Client: The target is the DUF309 domain-containing protein from Leptospiraceae bacterium, and the binder is a small helical protein.
Target sequence: MQGGDQSPIPRPSPFELERFARAINAQQFYEAHEILEEAWIALGRPRPSFVQGLVQLAAGLEQLKRNNTFGARTLTQRGLENCSLDPSGLPGPAYRFLQEMKEYAEAGFQGPYPEIRHETSSD
Starting binder sequence: MSIAFFRQLSNEQLKKAFAQLKKSFDEVLEEIEEGPSSLSKEEQFQAMTKLDEGMNMIEEILEERR

Predicted starting complex, target first:
């Protein structure tokens, strides 16, 4: 054990995060939102939290897919703020995704949707 | 609400309507983020779509009247 009274930040399982990433990459943002919202609820709905941030980013992308500019902007800003609290919940591709989301929002949501790219492409 | 309805309003009435729409939008958004009221997620997203549409219509009219 870690041997301390460390303030733990509850996190989704690696399996839940992988399901989230696949949904994001398939542009199924409503489904991505549901996957991690269920995980967030099971964790006791920690607020603020990294997992809440991912839920908000998925909701923001869904709003953008529905052409809802106020929703996309607000949810993405809040999601990025919450994800900055502890960005270690996903591996390197997830960190890259957060940077792409930040750049995407700063550019006014122009171009293709950000993706969570795995490190392997030849399998 | 239709854009025709909003076009009948003064600029002051439009700004007040925008503030009311924004408040309703923030309430739905908080419900989505809190997760306690997840009885109909699709209805929450659809409500935000309608509110977003209304706010965009008001902004378009106000810009047109500048």
């Amino acid at each position: 054990m870690q041997g301390g009274d460390q303030s733990p930040i509850p996190r989704p399982s690696p399996f839940e995060l992988e399901r989230f990433a696949r949904a994001i990459n398939a542009q199924q943002f409503y489904e991505a939102h549901e996957i991690l919202e269920e995980a967030w609820i099971a964790l006791g709905r920690p607020r603020p939290s990294f997992v809440q941030g991912l839920v908000q980013l998925a909701a923001g992308l869904e709003q953008l897919k529905r052409n809802n500019t106020f929703g996309a902007r607000t949810l993405t800003q809040r999601g990025l703020e919450n994800c900055s609290l502890d960005p270690s919940g996903l591996p390197g591709p997830a960190y890259r995704f957060l940077q792409e989301m930040k750049e995407y929002a700063e550019a006014g949501f122009q171009g293709p949707y950000p993706e969570i790219r795995h490190e392997t492409s030849s399998d | 609400m239709s854009i025709a309805f909003f076009r009948q309003l003064s600029n002051e009435q439009l700004k007040k309507a925008f503030a009311q729409l924004k408040k309703s939008f923030d309430e739905v958004l908080e419900e989505i983020e809190e997760g306690p009221s997840s009885l109909s997620k699709e209805e929450q997203f659809q409500a935000m779509t309608k509110l977003d549409e209304g706010m965009n219509m008001i902004e378009e009219i106000l810009e047109e009247r500048r």

Consultant: Every structure and every binding outcome discussed here is computed by a structure prediction model; no assay has measured any of it.

Client: Step one is Glu34Leu, in the binder's helix 2. The old Glu34 lies against the target's Arg47 and forms a salt bridge with it. Is the variant predicted to bind the target less well than the parent sequence?

Consultant: No, comparable binding is anticipated, and the parent sequence stays as it is. Leu34 still rests against Arg47 but cannot pair with its charge. Contact with the long arginine side chain probably makes up for a salt bridge that was worth little.

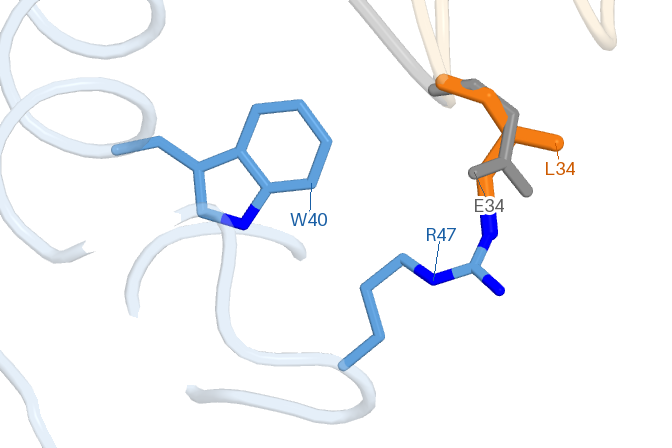
Binder mutation Glu34Leu near the target's Trp40 and Arg47, with the old side chain in gray, the new one in orange and the target residues in blue. In every panel, a dashed line is a polar contact in that particular model; the text counts only contacts that most of the models share.

Client: Step two joins two helix 3 mutations, Lys41Tyr and Asp52Lys. Lys41 touches the target's Tyr30 and forms a salt bridge with its Glu37. Asp52 lies against Asn68 and Phe70, and its side chain hydrogen-bonds to the backbone of Thr69, Phe70 and Gly71. Does the pair hurt the binder's predicted binding?

Consultant: Yes, it is predicted to hurt binding badly, so neither mutation is kept. The model finds no reliable placement for the variant, so there are no new contacts to read. Both mutations change the charge of a side chain that had a polar partner, which is a likely problem, but the step cannot divide the blame.

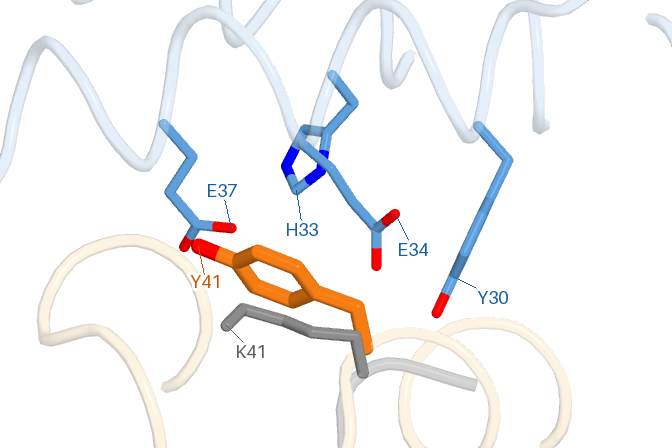
Binder mutation Lys41Tyr, laid onto the earlier design's pose, near the target's Tyr30, His33, Glu34 and Glu37.

Client: Step three combines Phe25Leu in helix 2 with Glu42Ala in helix 3. Phe25 sits against the target's Gly71. Glu42 has a backbone hydrogen bond to Tyr30 and a salt bridge with Arg66. Is the pair favourable or unfavourable?

Consultant: Neither; it looks neutral in the predictions, and the parent sequence is unchanged. Leu25 now meets the target's Phe70, while Ala42 only grazes Tyr30 and has lost both polar links. A gain at 25 may be hiding a loss at 42, but this step alone can't show that.

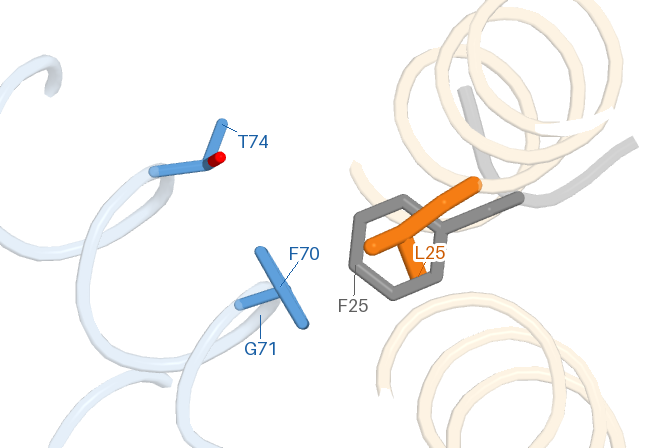
Binder mutation Phe25Leu near the target's Phe70, Gly71 and Thr74.

Client: Step four pairs Lys41Arg with Glu53Gln, both in helix 3. Lys41 has the Tyr30 contact and the Glu37 salt bridge already described, and Glu53 has no steady contact with the target. Is this variant predicted to bind better or worse than the parent sequence?

Consultant: Better, according to the model, and both mutations carry forward. Arg41 keeps the contact with Tyr30 and the salt bridge with Glu37, and adds His33. Gln53 still touches nothing steadily. In helix 2, the binder's Leu29 gains Arg78 and the backbone of Glu33 gains a hydrogen bond to Arg47. Arginine keeps the positive charge and offers more surface, a plausible source of the gain, though the two mutations were not separated.

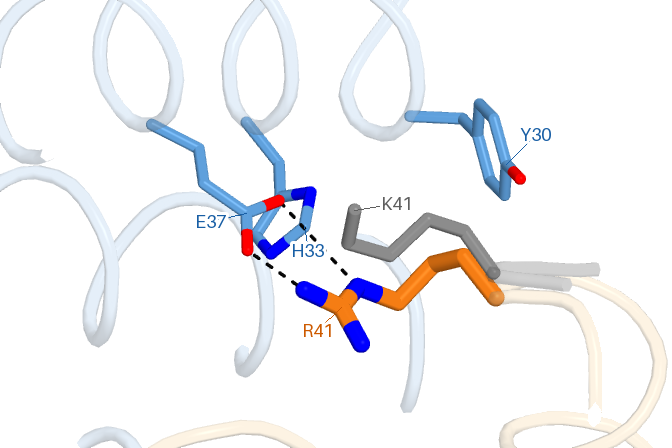
Binder mutation Lys41Arg near the target's Tyr30, His33 and Glu37.

Client: Step five is Asp26Phe, in helix 2. Asp26 has no steady contact with the target. Should I prioritize this mutation when choosing which binders to make?

Consultant: No, deprioritize it; predicted binding falls sharply, and Asp26 stays. Phe26 does find contacts, with the target's Thr74 and Arg78, and the binder's Phe45 gains Ala59, while Asn56 loses Phe70. Added contact clearly isn't enough here. One possible reason is the loss of a negative charge in the neighbourhood of Arg78.

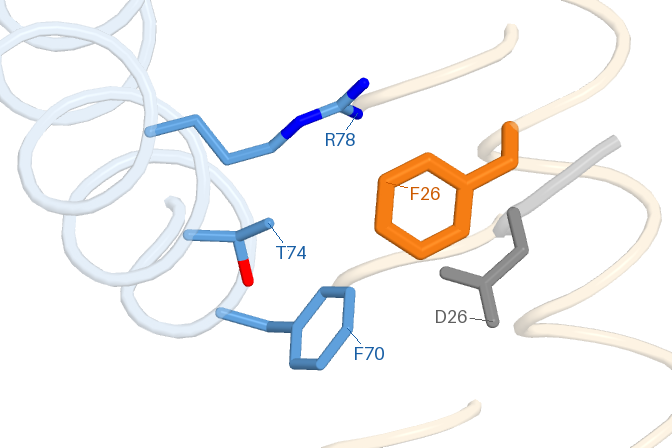
Binder mutation Asp26Phe near the target's Phe70, Thr74 and Arg78.

Client: Step six is Asn56Gln, in helix 3. Asn56 hydrogen-bonds to the target's Thr69 and lies against Phe70. Is the predicted binding weaker than the parent sequence's?

Consultant: No; one would anticipate better binding, and Gln56 joins the parent sequence. It stays against Phe70, but its side chain now hydrogen-bonds to the backbone of Asn67. The longer side chain keeps the amide's polarity while reaching a different partner, which probably helps. As the only mutation in the step, it earns the predicted gain.

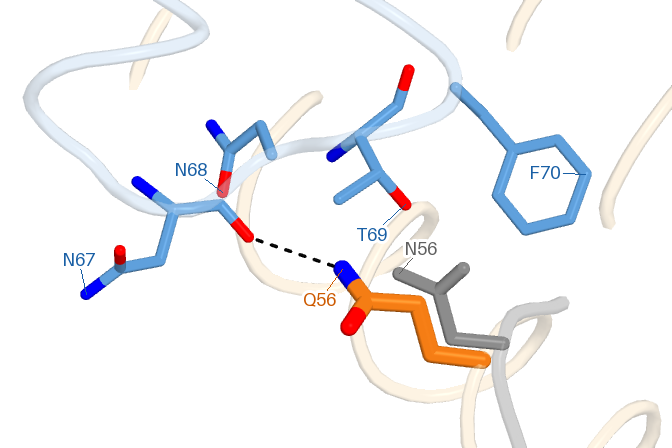
Binder mutation Asn56Gln near the target's Asn67, Asn68, Thr69 and Phe70.

Client: Step seven combines Glu30Leu in helix 2 with Phe45Asp in helix 3. Glu30 just reaches the target's Arg78. Phe45 lies among Tyr30, His33, Glu62 and Arg66. Does this pair hurt predicted binding?

Consultant: Yes, it is predicted to hurt binding, and neither mutation is kept. Leu30 has no steady contact. Asp45 forms a salt bridge with Arg66 but gives up the other three residues. Nearby, Arg41 loses His33, and Glu42 loses its links to Tyr30 and Arg66. A small charged side chain is probably a poor substitute for a broad aromatic one, though Glu30Leu may share the blame.

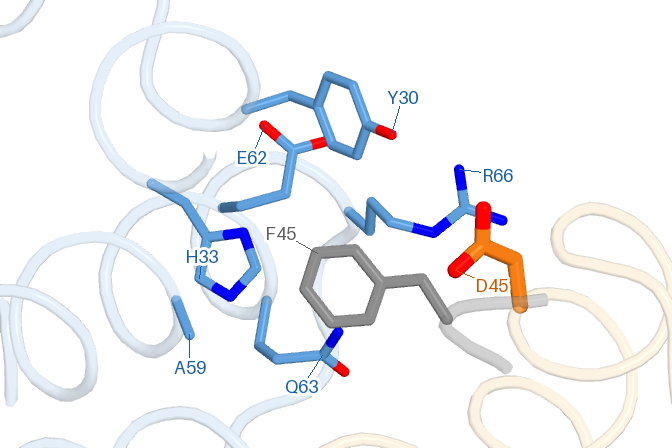
Binder mutation Phe45Asp near the target's Tyr30, His33, Ala59, Glu62, Gln63 and Arg66.

Client: Step eight makes three helix 2 mutations: Lys15Arg, Phe25Leu and Ile32Met. Lys15 touches nothing on the target, Phe25 sits against Gly71, and Ile32 just reaches Glu37. Is the set favourable or unfavourable?

Consultant: Favourable, as modelled, and all three carry forward. Leu25 meets Phe70, Met32 lightly touches Trp40 instead of Glu37, and Arg15 remains without a contact. Arg41 loses its contact with Tyr30. Nonpolar contact between Leu25 and Phe70 may contribute, but no single mutation can claim the gain.

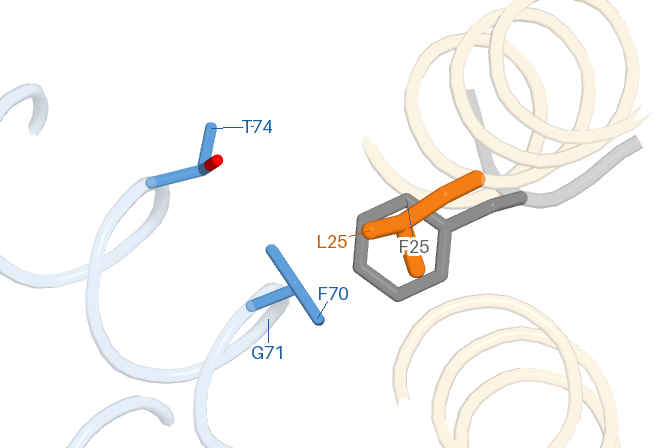
Binder mutation Phe25Leu near the target's Phe70, Gly71 and Thr74.

Client: Step nine tries Asp26Phe again, now on the newer parent sequence, where Asp26 makes faint contact with the target's Thr74 and Arg78. Is this variant predicted to bind better or worse?

Consultant: Worse than the parent sequence, by a large predicted margin, so Asp26 stays again. Phe26 sits against Thr74. Elsewhere, Arg41 loses a hydrogen bond to His33 and Glu59 loses Phe70. The changed background doesn't rescue the mutation, and losing the negative charge near Arg78 remains a possible reason.

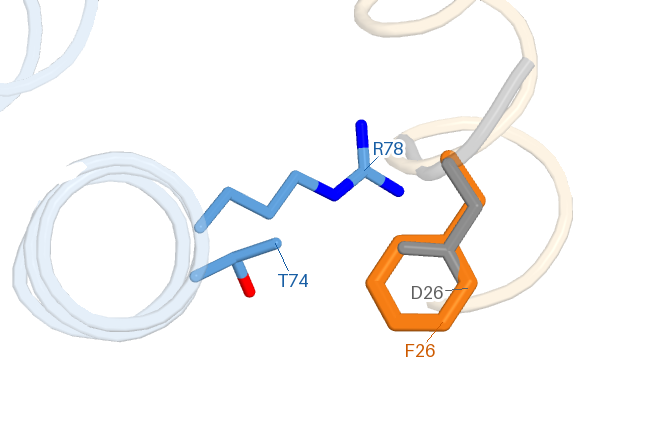
Binder mutation Asp26Phe near the target's Thr74 and Arg78.

Client: Step ten has three mutations: Pro36Gln in the loop, and Phe45Leu and Met55Phe in helix 3. Pro36 brushes the target's Arg45. Phe45 lies against Tyr30, Ala59, Glu62 and Arg66, and Met55 against Phe70. Should I prioritize this set?

Consultant: No, deprioritize it; predicted binding falls steeply, and none of the three is kept. Gln36 has no steady contact, Leu45 keeps only Tyr30 and Arg66, and Phe55 still meets Phe70. Arg41 also loses His33. Leucine's smaller, non-aromatic side chain probably covers less of the target at 45, but the three effects can't be separated.

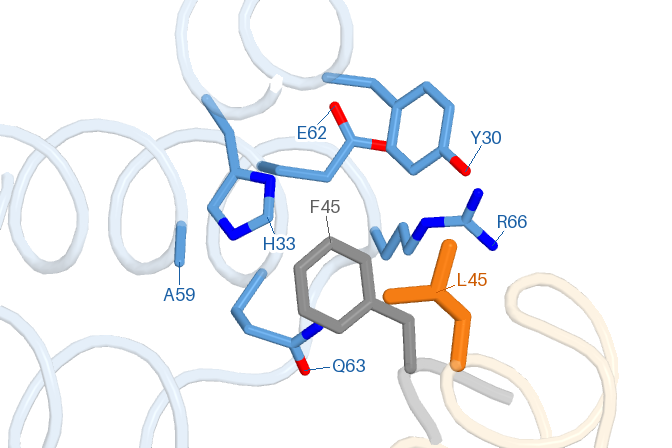
Binder mutation Phe45Leu near the target's Tyr30, His33, Ala59, Glu62, Gln63 and Arg66.

Client: Step eleven pairs Leu29Ile with Glu34Lys, both in helix 2. Leu29 lies against the target's Thr74, Leu75 and Arg78, while Glu34 now only grazes Arg47. Is this variant predicted to bind less well than the parent sequence?

Consultant: No; better binding is anticipated, and both mutations join the parent sequence. Ile29 keeps all three of its neighbours, and Lys34 lightly touches Trp40, Arg45 and Arg47. Leu25 adds Gly71, and Pro36 settles against Arg45. These modest shifts don't fully explain the gain, and the two mutations were not tested apart.

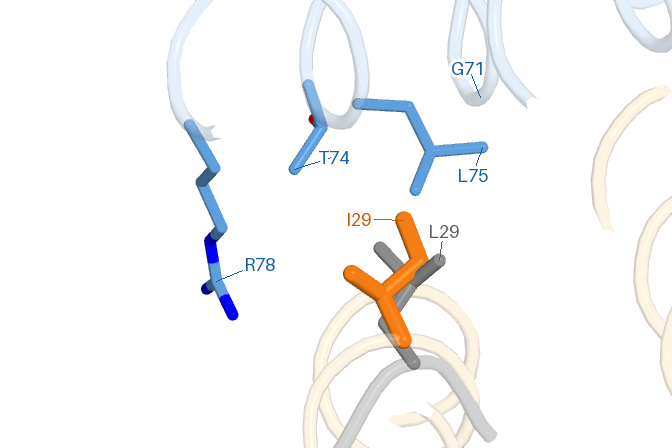
Binder mutation Leu29Ile near the target's Gly71, Thr74, Leu75 and Arg78.

Client: Step twelve combines Asp26His in helix 2 with Gln56Val in helix 3. Asp26 faintly touches the target's Thr74 and Arg78. Gln56 lies against Phe70 and hydrogen-bonds to the backbone of Asn67. Does the pair hurt predicted binding?

Consultant: Yes, it is predicted to hurt binding, and the parent sequence stays as it is. His26 has the same faint contacts as Asp26. Val56 keeps Phe70 but loses the hydrogen bond, since its side chain is nonpolar. Met48 gains Leu75, while Glu33 loses its salt bridge with Arg47. The lost hydrogen bond is a likely cost, with the change at 26 possibly adding to it.

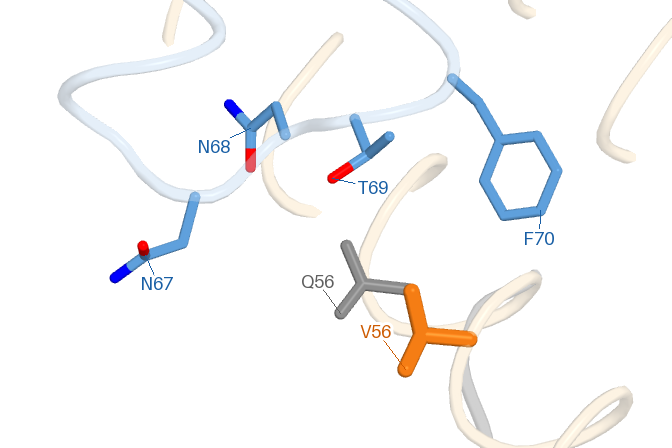
Binder mutation Gln56Val near the target's Asn67, Asn68, Thr69 and Phe70.

Client: Step thirteen is Glu42Leu, in helix 3. Glu42 has the backbone hydrogen bond to the target's Tyr30 and the salt bridge with Arg66. Is this mutation favourable or unfavourable?

Consultant: Unfavourable, by prediction, so Glu42 remains. Leu42 only skims Tyr30 and Arg66, and both polar links are gone. A nonpolar side chain can't answer the charge on Arg66, which probably accounts for much of the loss.

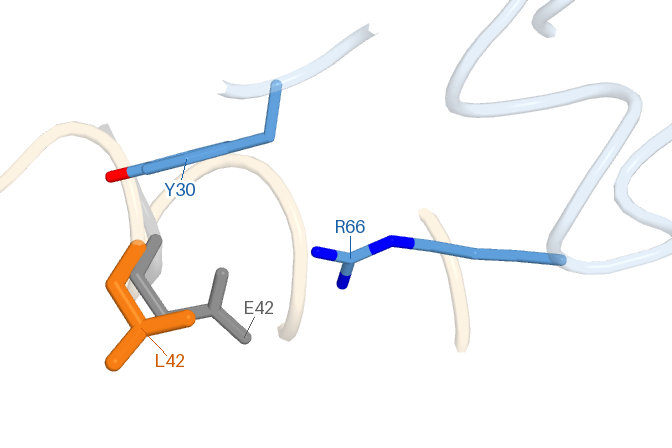
Binder mutation Glu42Leu near the target's Tyr30 and Arg66.

Client: Step fourteen joins Arg41Tyr and Gln56Leu, both in helix 3. Arg41 lies against the target's His33 and forms a salt bridge with Glu37. Gln56 has its contact with Phe70 and its hydrogen bond to the backbone of Asn67. Is this variant predicted to bind better or worse?

Consultant: Worse than the parent sequence, the model predicts, and neither mutation is kept. Tyr41 still meets His33 but loses the salt bridge. Leu56 still meets Phe70 but loses the hydrogen bond. Each mutation keeps contact and gives up a polar link, so both may contribute.

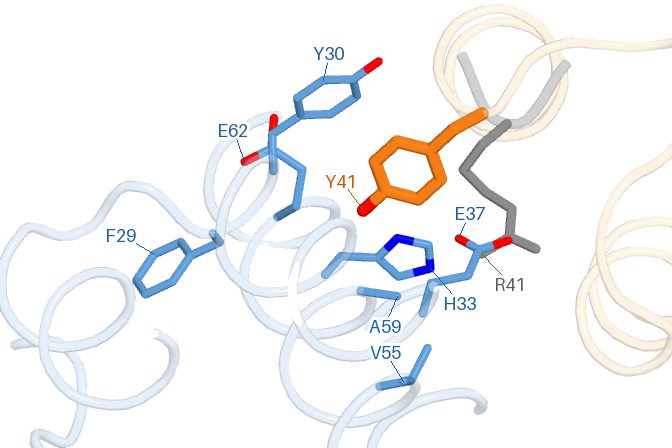
Binder mutation Arg41Tyr near the target's Phe29, Tyr30, His33, Glu37, Val55, Ala59 and Glu62.

Client: Step fifteen pairs Asp26Asn in helix 2 with Gly35Asp in the loop. Asp26 faintly touches the target's Thr74 and Arg78, and Gly35 faintly touches Trp40 and Arg45. Should I prioritize this pair?

Consultant: No, deprioritize it; predicted binding falls, and both original residues stay. Asn26 has the same light contacts as Asp26, and Asp35 has no steady one. Asparagine is close to aspartate in size but carries no charge, so the result fits a role for negative charge at 26. Gly35Asp could equally be responsible.

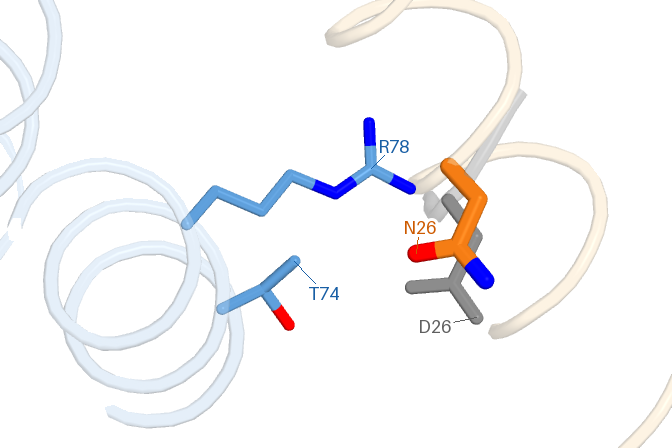
Binder mutation Asp26Asn near the target's Thr74 and Arg78.

Client: Step sixteen combines Gln46Glu and Glu59Arg in helix 3. Gln46 lightly touches the target's Arg66, and Glu59 lightly touches Phe70. Is the predicted binding weaker than the parent sequence's?

Consultant: No, comparable binding is anticipated, and the parent sequence doesn't change. Glu46 still just reaches Arg66, while Arg59 lies more firmly against Phe70. Met48 gains Leu75, and Glu33 loses its salt bridge with Arg47. Small gains and losses may be cancelling out.

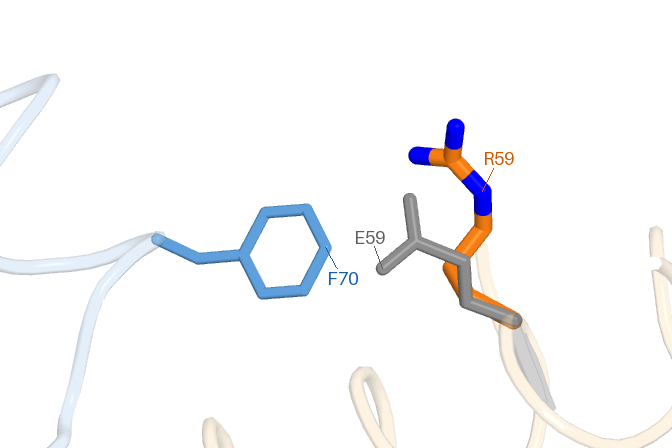
Binder mutation Glu59Arg near the target's Phe70.

Client: Step seventeen makes three helix 3 mutations: Phe45Leu, Met48Leu and Asp52Glu. Phe45 lies against the target's Tyr30, His33, Ala59, Glu62 and Arg66, and Met48 against Gln63. Asp52 touches Asn68 and Phe70 and hydrogen-bonds to the backbone of Thr69, Phe70 and Gly71. Does the set hurt predicted binding?

Consultant: Yes, it is predicted to hurt binding severely, and none of it is kept. Leu45 retains only Tyr30 and Arg66, and Leu48 still meets Gln63. Glu52 keeps the backbone hydrogen bonds and adds Thr69. Elsewhere, Glu33 loses its salt bridge with Arg47 and Thr49 loses its contact with Asn68. The reduced coverage at 45 is the clearest direct loss, though not a proven cause.

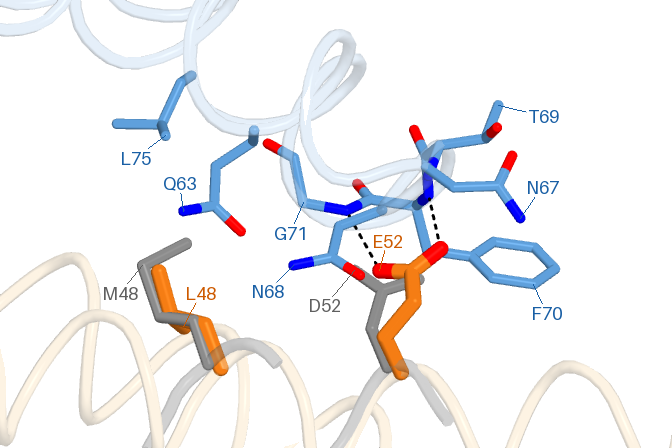
Binder mutations Asp52Glu and Met48Leu near the target's Gln63, Asn67, Asn68, Thr69, Phe70, Gly71 and Leu75.

Client: Step eighteen is Leu25Met, in helix 2. Leu25 lies against the target's Phe70 and Gly71. Is the mutation favourable or unfavourable?

Consultant: Neither; it looks neutral in the predictions, and Leu25 stays. Met25 keeps Gly71 but not Phe70, while Met48 gains Leu75. Both side chains are nonpolar and similar in size, which probably explains the small effect.

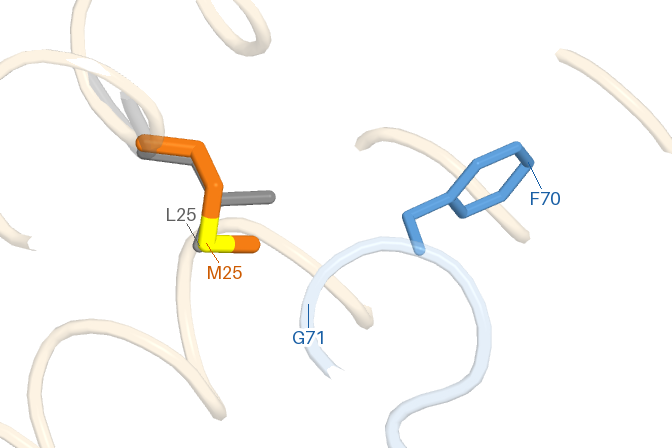
Binder mutation Leu25Met near the target's Phe70 and Gly71.

Client: Step nineteen is Asp52His, in helix 3. Asp52 has the contacts and backbone hydrogen bonds described in step seventeen. Is this variant predicted to bind better or worse?

Consultant: Worse than the parent sequence, the model predicts, so Asp52 stays. His52 still touches Asn68 and Phe70, but its side chain hydrogen-bonds to the backbone of Asn67 instead. Gln56 loses both that same partner and Phe70, and Glu33 loses its salt bridge with Arg47. Swapping a small, negatively charged side chain for a larger ring probably upsets this polar network.

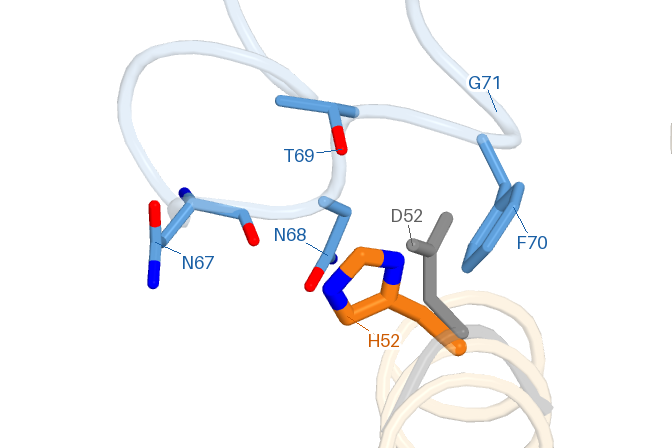
Binder mutation Asp52His near the target's Asn67, Asn68, Thr69, Phe70 and Gly71.

Client: Which sequence stands as the best overall?

Consultant: The parent sequence set at step eleven, predicted to bind far better than the start. It carries Lys15Arg, Phe25Leu, Leu29Ile, Ile32Met, Glu34Lys, Lys41Arg, Glu53Gln and Asn56Gln.
Best binder sequence: MSIAFFRQLSNEQLRKAFAQLKKSLDEVIEEMEKGPSSLSREEQFQAMTKLDQGMQMIEEILEERR

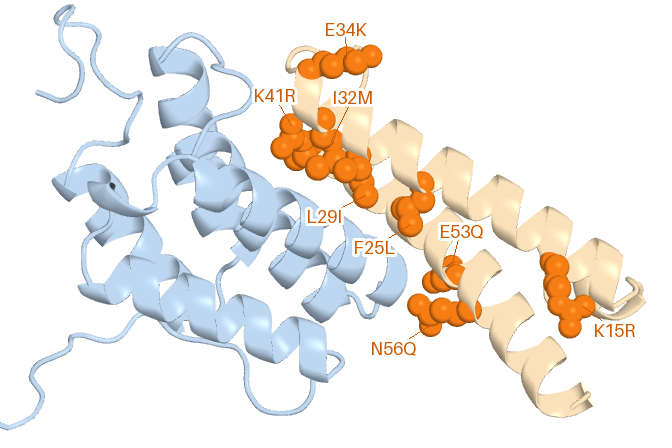
The whole complex, with the target in pale blue, the binder in pale orange and the side chains that differ from the start as orange spheres.

Client: What does this target want from a binder?

Consultant: The predictions favor nonpolar side chains around the target's Phe70, with polar ones placed beside them. At 25, leucine and methionine look interchangeable; at 29, leucine or isoleucine serves. At 56, glutamine is favored because it touches Phe70 and also hydrogen-bonds to the backbone. Valine and leucine there lose that bond, though both were tried alongside other mutations.

Position 52 favors aspartate. Histidine alone is predicted to be worse, while lysine and glutamate appeared only in losing combinations. Position 45 favors phenylalanine against Tyr30, His33, Ala59, Glu62 and Arg66; leucine and aspartate fared poorly, again in combinations.

Charge should match the target. A positive side chain at 41, preferably arginine, suits Glu37. Glutamate at 42 suits Arg66: leucine alone is predicted to be worse, though alanine was neutral alongside Phe25Leu. Keep aspartate at 26, and above all avoid phenylalanine there, which failed twice on its own in the model. Positions 34, 46 and 59 look more forgiving, so they are reasonable places to vary the sequence.